Minibinder mutations against a Guillardia theta HECT domain-containing protein

The target was a HECT domain-containing protein from Guillardia theta, possibly a single domain of it.

Target sequence: MLSVFSPEEMQQKLWSDLQWDEIKLEKIVRPGPMWPEDKEQINWLRKEMLAMDMPQRRAFIKFVTASVCMPPEENPIIVHPQVTSRKDMEDWDRKLPTCRTCANYLYLPPYSSHLILQERLGKAIWEEHIAFD

Starting minibinder: SSELEREIRLARLLIRSLERRLRRHRREFRNFQQYVREYAEDDDDDDEDDEEMRQWSKQELRDHYRDMIALARQLIAERLRLIRLLRALQQ

Computed backbone of the complex, before any changes:
Amino acid sequence: MLSVFSPEEMQQKLWSDLQWDEIKLEKIVRPGPMWPEDKEQINWLRKEMLAMDMPQRRAFIKFVTASVCMPPEENPIIVHPQVTSRKDMEDWDRKLPTCRTCANYLYLPPYSSHLILQERLGKAIWEEHIAFD
Amino acid sequence: SSELEREIRLARLLIRSLERRLRRHRREFRNFQQYVREYAEDDDDDDEDDEEMRQWSKQELRDHYRDMIALARQLIAERLRLIRLLRALQQ
């Protein structure tokens, strides 16, 4: 192993970084400049993140950042609206969220319900998990 | 030397990491490019807010491309470094 951290130090860092609560999530998951303030999807996203167990949290962070470590508050996850046609509202529920992992950006469709966001986000994370690099 | 061999191993690990990141970034770029294309095809859109989103999308696409080029440049630099290390090992 060529890591600068021992296995124990690495495990402690990963565990510590994924101990988020509601206050922490408001600091590390923020709306981007094009995100409408009255849209509920970022609130649903934060609720989903609170509900995740530790393996799910690791998978989510890897999905958004391509990293095993939570980003610091100075470089948070930014949530942007996904670019989609406004005329096909039902088609938004079919789109998966996507990422720009170099910037910690999550492009989130304006899903019509929390349950749909839960299912679509879970599918996107799973597909990235099984993708071979 | 054993130090040189260690540096070669580290270089190979970094190159693999950069290759994975570049493949993922290319996929992210294609996905975003497709969404921007689909959005632009909605041509009955005279709303000022839609024009702002369209301009933001174009800037985001340029930023995606810039990130991809930076990552590719890093990969090329590390591959060149590995070649120099391998040549040094043969001497």

All structures and binding effects here were model predictions, and experiments might show something different.

The first candidate changed the binder's leucine 10 to isoleucine, arginine 20 to tyrosine and histidine 64 to phenylalanine. Predicted binding went up. On helix 1, Arg20 had only grazed the target's Asp133, whereas Tyr20 lay against Lys62 and Ala66 and hydrogen-bonded to Glu128. On helix 2, Phe64 traded histidine's hydrogen bond to the target's Tyr107 for packing against it, and still touched Arg100. The binder's Leu71 also reached the target's Cys102, while position 10 made no lasting contact either way. The added aromatic packing probably helped, though no mutation could be credited alone. This became the working design.

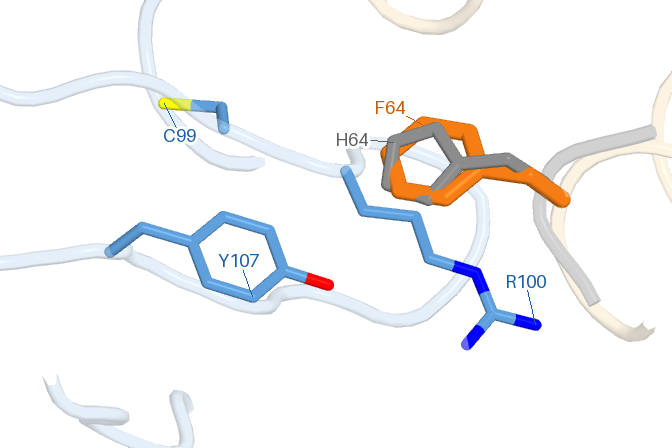
Histidine 64 to phenylalanine, with the old side chain in gray, the new one in orange and the target's Cys99, Arg100 and Tyr107 in blue. Each close-up shows one of several predicted models, with close polar atoms joined by dashes; the text counts only contacts that most of the models share.

The next candidate introduced phenylalanine 64 to tryptophan and leucine 71 to lysine, and the model showed much looser binding. Trp64 kept the target's Arg100 but lost Tyr107, while Lys71 still touched Cys102. The binder shifted, pulling its Phe32 off the target's Val83 and Tyr107 and its Glu28 off Cys99. The larger ring may have pried the interface open, although a new charge beside Cys102 could also have contributed. Neither mutation was kept.

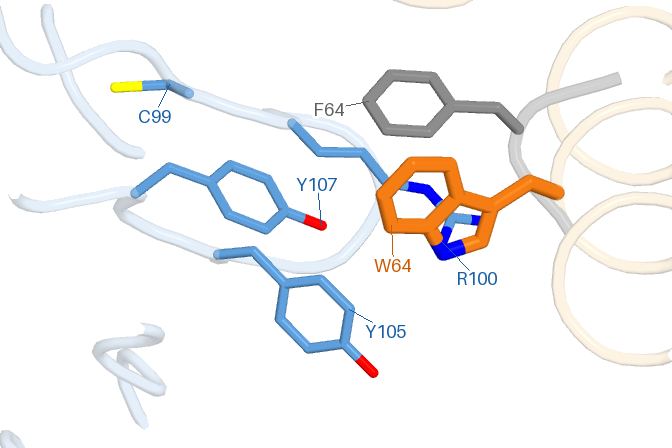
Phenylalanine 64 to tryptophan, near the target's Cys99, Arg100, Tyr105 and Tyr107.

Tyrosine 20 to threonine, glutamate 28 to tryptophan and glutamate 38 to isoleucine were together predicted to be a major setback. The model could not place this candidate reliably, so its contacts were unknown. Glu28 had touched the target's Cys99 and hydrogen-bonded to the backbone and side chain of Thr101, a polar role that tryptophan seemed ill suited to fill. Tyr20's ring was also gone, whereas Glu38 had merely brushed the target's Ser85. All were discarded.

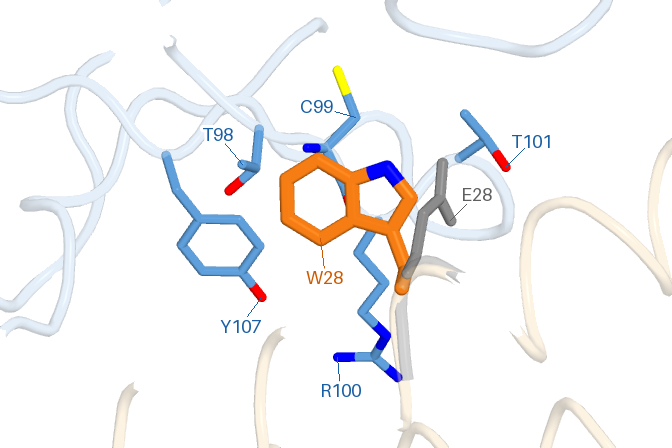
Glutamate 28 to tryptophan, laid onto the earlier design's pose beside the target's Thr98, Cys99, Arg100, Thr101 and Tyr107.

Arginine 24 to tryptophan with phenylalanine 64 to leucine came out as strongly affinity-reducing in the prediction, with no dependable bound arrangement. Arg24 had hydrogen-bonded to the target's backbone at Lys62 and Phe63 and formed a salt bridge with Glu128. A rigid indole might not have fitted where that flexible chain lay, and leucine offered no flat face for the target's Arg100 and Tyr107. Either could have been responsible, and the pair was dropped.

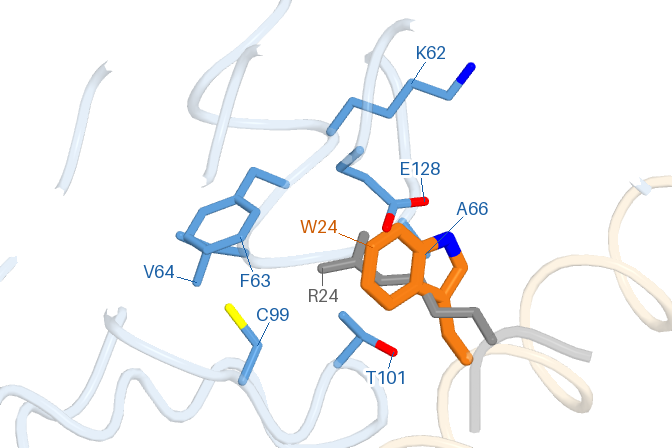
Arginine 24 to tryptophan, overlaid on the earlier pose with the target's Lys62, Phe63, Ala66, Thr101 and Glu128 among the residues drawn.

Tyrosine 20 to valine, arginine 24 to phenylalanine and aspartate 67 to leucine left the binder predicted to bind far less potently than the working design. No trustworthy complex emerged. The mutations removed the polar groups that Tyr20 and Arg24 had offered the target's Glu128, along with Asp67's salt bridge to Arg100. Both helices were affected, so the cause could not be narrowed down, and none was retained.

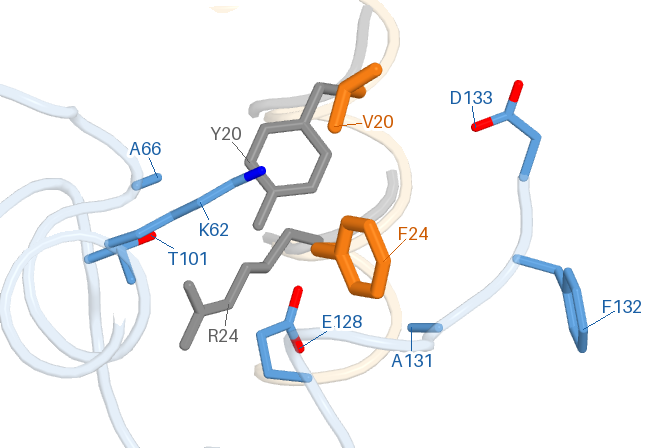
Arginine 24 to phenylalanine and tyrosine 20 to valine, laid onto the earlier pose near the target's Lys62, Ala66, Glu128 and Phe132.

With tyrosine 35 to phenylalanine, predicted binding stayed about where it was. Both rings rested on the target's Gln82 and Val83, suggesting that the hydroxyl added little. Elsewhere, the binder's Glu28 gained contact with Arg100, while its Phe32 left Val83 and its Met53 left Pro81. The working design kept its tyrosine.

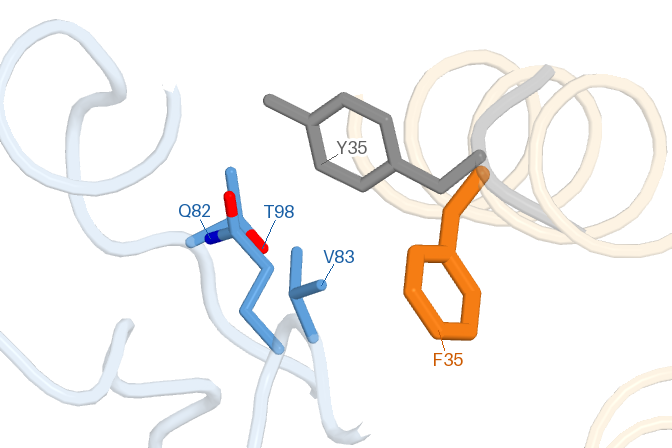
Tyrosine 35 to phenylalanine, beside the target's Gln82, Val83 and Thr98.

When glutamate 60 to phenylalanine was introduced, the prediction was for far weaker binding, and no reliable placement was found. Glu60, on helix 2, had formed a salt bridge with the target's Arg100 and a hydrogen bond with Tyr107. Phenylalanine could supply neither. As the only mutation in this candidate, it suggested that this part of the target's strands favored a carboxylate over another ring. Glu60 stayed.

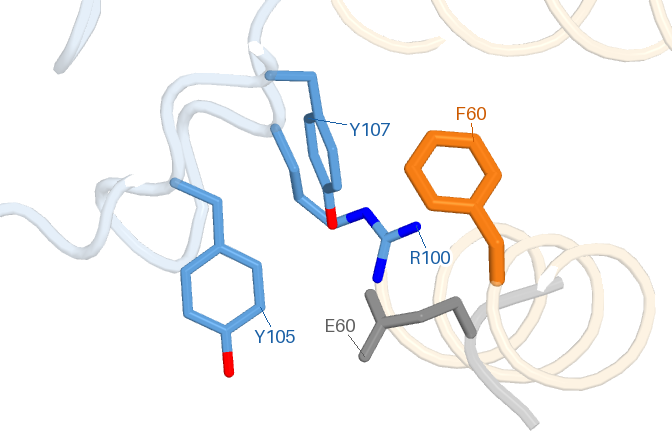
Glutamate 60 to phenylalanine, with the target's Arg100, Tyr105 and Tyr107.

Tryptophan 56 to phenylalanine was a likely improvement, according to the model. The smaller ring on helix 2 touched the same target residues, Met34, His80 and Tyr107. Along helix 1, Glu28 picked up the target's Arg100, Tyr35 hydrogen-bonded to the backbone of Leu96 and Tyr39 met Ser85, although Met53 on helix 2 lost Pro81. Phenylalanine may have filled the site adequately while letting the binder settle more comfortably. It joined the working design.

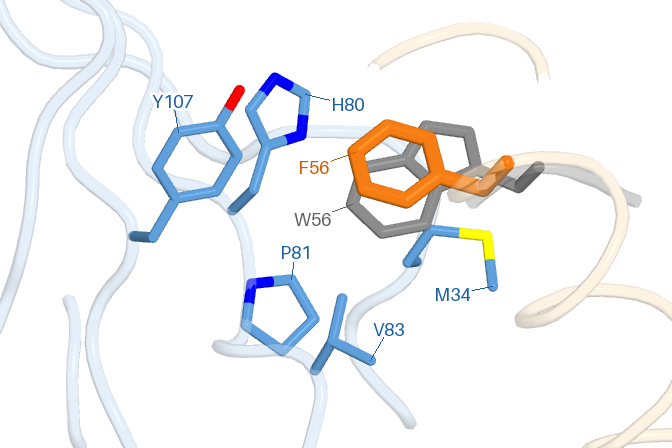
Tryptophan 56 to phenylalanine, among the target's Met34, His80, Pro81, Val83 and Tyr107.

Phenylalanine 32 to tyrosine with glutamate 38 to tyrosine was computed to reduce affinity. Tyr32 held on to the target's Tyr107 but lost Val83, and Tyr38 only skimmed Thr84 where glutamate had formed a salt bridge with Lys95. The binder's Tyr35 moved from the target's Lys95 and Leu96 toward Val83 and Thr84. A hydroxyl may have been unwelcome beside nonpolar Val83, but the effects could not be separated. Both mutations were set aside.

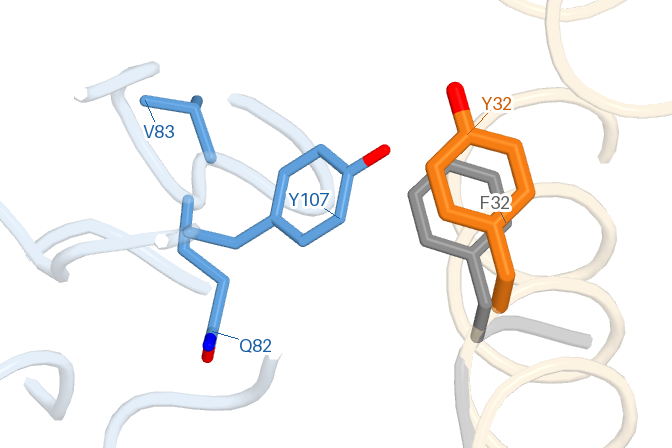
Phenylalanine 32 to tyrosine, next to the target's Gln82, Val83 and Tyr107.

Arginine 24 to tyrosine made the binder a much less potent one in the prediction, and the model no longer docked it convincingly. Arginine's bonds to the target's Glu128 and to the backbone of Lys62 and Phe63 had been exchanged for a bulky, uncharged ring. Every aromatic tried here had fared badly, this time without accompanying mutations, so crowding was a plausible cause. Arg24 remained.

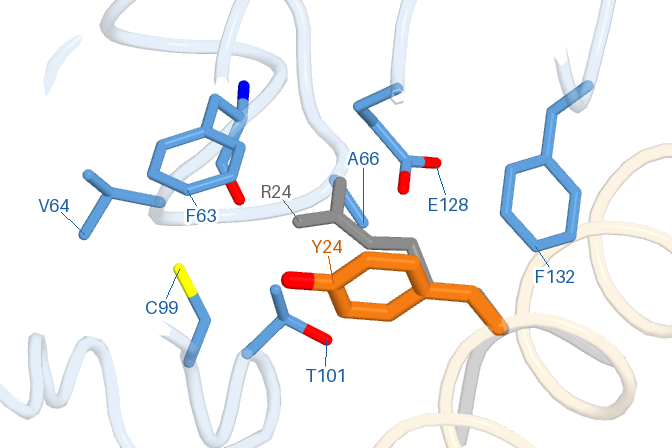
Arginine 24 to tyrosine, superimposed on the earlier pose near the target's Phe63, Ala66, Thr101, Glu128 and Phe132.

For tyrosine 35 to histidine with aspartate 63 to glycine, modelled binding rose. His35 stayed on the target's Gln82 and Val83 but gave up Lys95 and the hydrogen bond to Leu96. Gly63 replaced aspartate's packing and salt bridge with a backbone hydrogen bond to the target's Arg100. The binder's Glu60 and Asp67 already paired with that arginine, so Asp63 may have been redundant, but the contacts did not clearly explain the gain. Both mutations entered the working design.

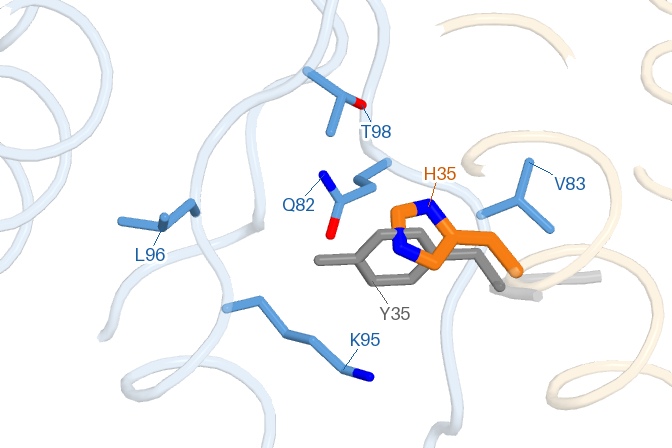
Tyrosine 35 to histidine, with the target's Gln82, Val83, Lys95, Leu96 and Thr98.

Introducing arginine 9 to glutamine, arginine 24 to valine and glutamate 52 to glutamine gave roughly steady predicted binding. Val24 lost arginine's polar bonds but packed against the target's Phe132. Gln52 loosened its contact with Met34, the binder's Phe56 regained a contact with Tyr107, and position 9 stayed clear of the target. Arginine was therefore replaceable in this combination, which pointed to size or shape, more than lost charge, as the aromatics' problem at position 24. The working design was unchanged.

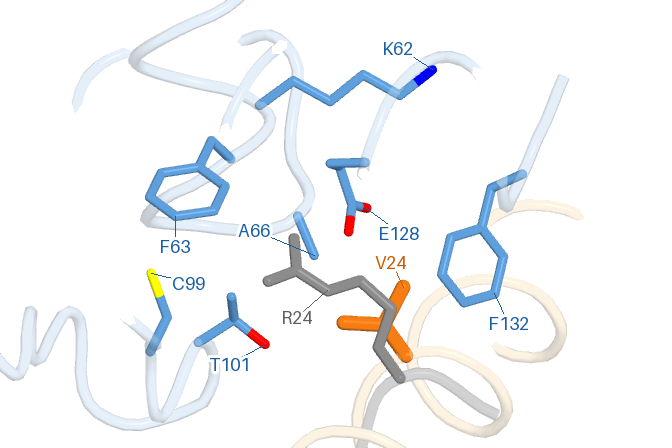
Arginine 24 to valine, near the target's Lys62, Phe63, Glu128 and Phe132.

Glutamate 60 to aspartate with phenylalanine 64 to leucine was predicted to be a severe setback, leaving no credible binding position. Aspartate kept the charge but may have been too short to reproduce Glu60's contacts with the target's Arg100, Tyr105 and Tyr107. Leucine also removed the ring from Arg100 and Tyr107, so the blame could not be assigned. Neither was adopted.

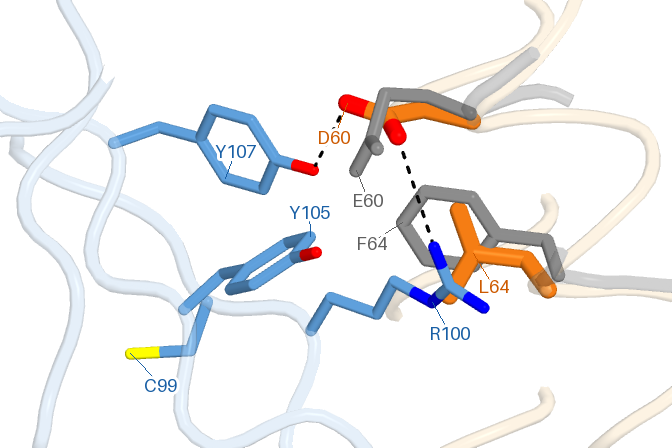
Glutamate 60 to aspartate and phenylalanine 64 to leucine, laid onto the earlier pose with the target's Cys99, Arg100, Tyr105 and Tyr107.

Aspartate 49 to glutamate was essentially affinity-neutral in the model. Asp49, early in helix 2, had no persistent partner, while the longer Glu49 formed a salt bridge with the target's Arg86. Such a pairing with a loop residue probably gained little in competition with water. It was not carried forward.

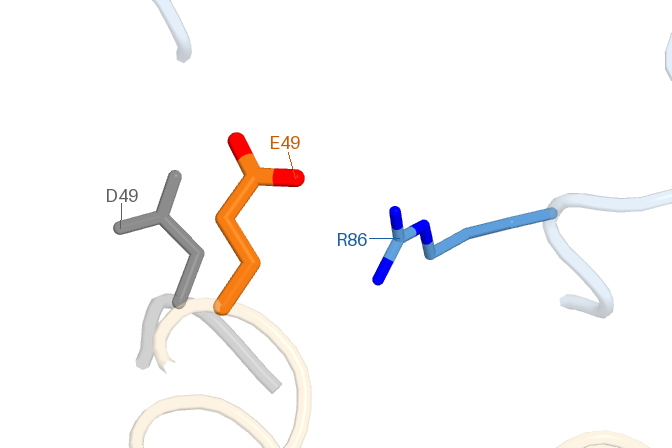
Aspartate 49 to glutamate, with the target's Arg86.

Glutamate 38 to lysine with serine 57 to glycine left the binder about as potent as the working design, by prediction. Lys38 lost the salt bridge to the target's Lys95 and found no stable substitute, while position 57 hardly touched Val83 in either form. The binder's Phe56 and Glu60 gained packing on the target's Tyr107. Tolerance of a reversed charge suggested that the Lys95 bridge mattered little. The pair was not kept.

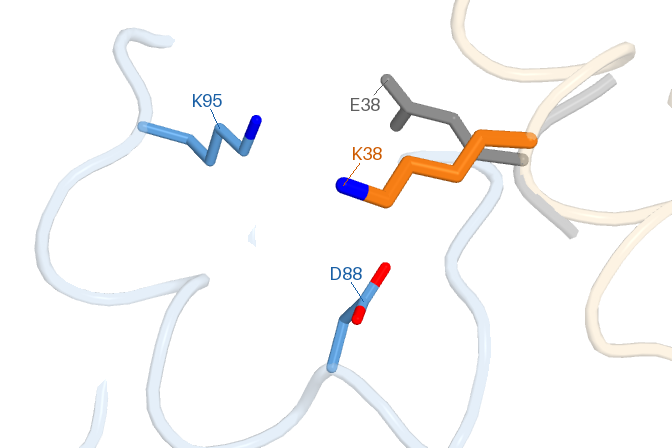
Glutamate 38 to lysine, with the target's Asp88 and Lys95.

With phenylalanine 32 to glycine, glutamate 38 to glutamine and phenylalanine 64 to methionine, predicted binding fell sharply and the binder could not be placed with confidence. Phe32 had covered the target's Val83 and Tyr107, and Phe64 its Arg100 and Tyr107. Losing both rings, and putting a flexible glycine into helix 1, seemed likelier causes than losing Glu38's salt bridge, given the tolerance of lysine there. The candidate was discarded.

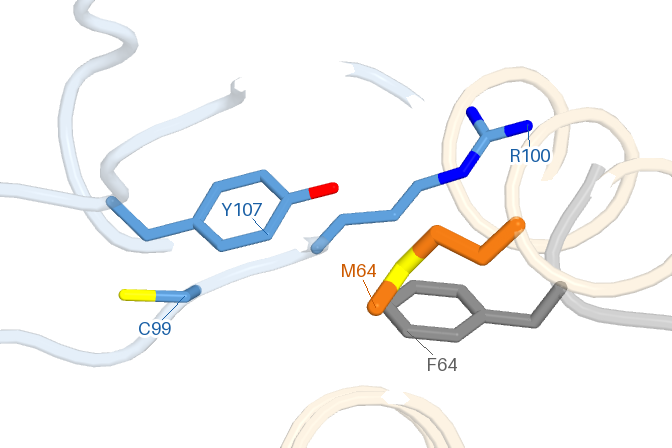
Phenylalanine 64 to methionine, overlaid on the earlier pose with the target's Cys99, Arg100 and Tyr107.

The best design overall carried Ile10, Tyr20, His35, Phe56, Gly63 and Phe64. It was predicted to bind far better than the starting design, with a confidently modelled interface.

Final sequence: SSELEREIRIARLLIRSLEYRLRRHRREFRNFQQHVREYAEDDDDDDEDDEEMRQFSKQELRGFYRDMIALARQLIAERLRLIRLLRALQQ

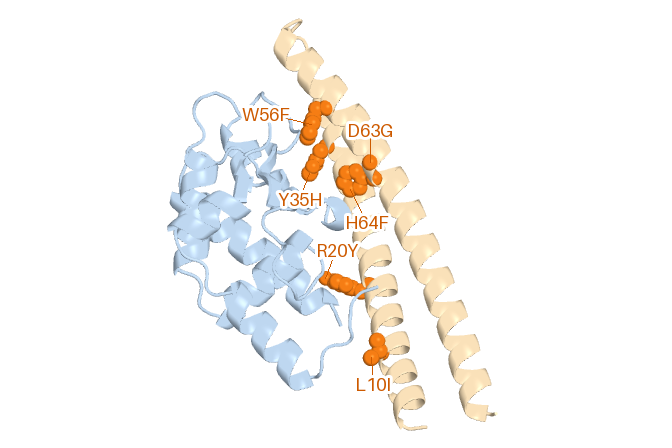
The whole final complex, with the target in pale blue, the binder in pale orange and the side chains that differ from the start as orange spheres.

The predictions favored a binder that surrounded the target's Arg100 and Tyr107 with phenylalanine rings and well-placed acids. Glu60 had the clearest support, with Asp67 also pairing with Arg100 and Glu28 hydrogen-bonding to Thr101. Phenylalanine beat tryptophan at binder position 56, against the target's Met34 and His80. It was also favored at 32 and 64, although alternatives there were tested only in combination.

Near the target's Lys62 and Glu128, the predictions favored tyrosine at binder position 20, again only in combination, and arginine at 24, where compact valine was tolerated. Position 35 accepted several rings against the target's Gln82 and Val83, position 63 did without a side chain, and salt bridges from 38 and 49 counted for little. The changes to avoid, by these predictions, were aromatics at 24, a ring at 60 and, less certainly, a shorter acid at 60, a bulky residue at 28 or departures from phenylalanine at 32 and 64.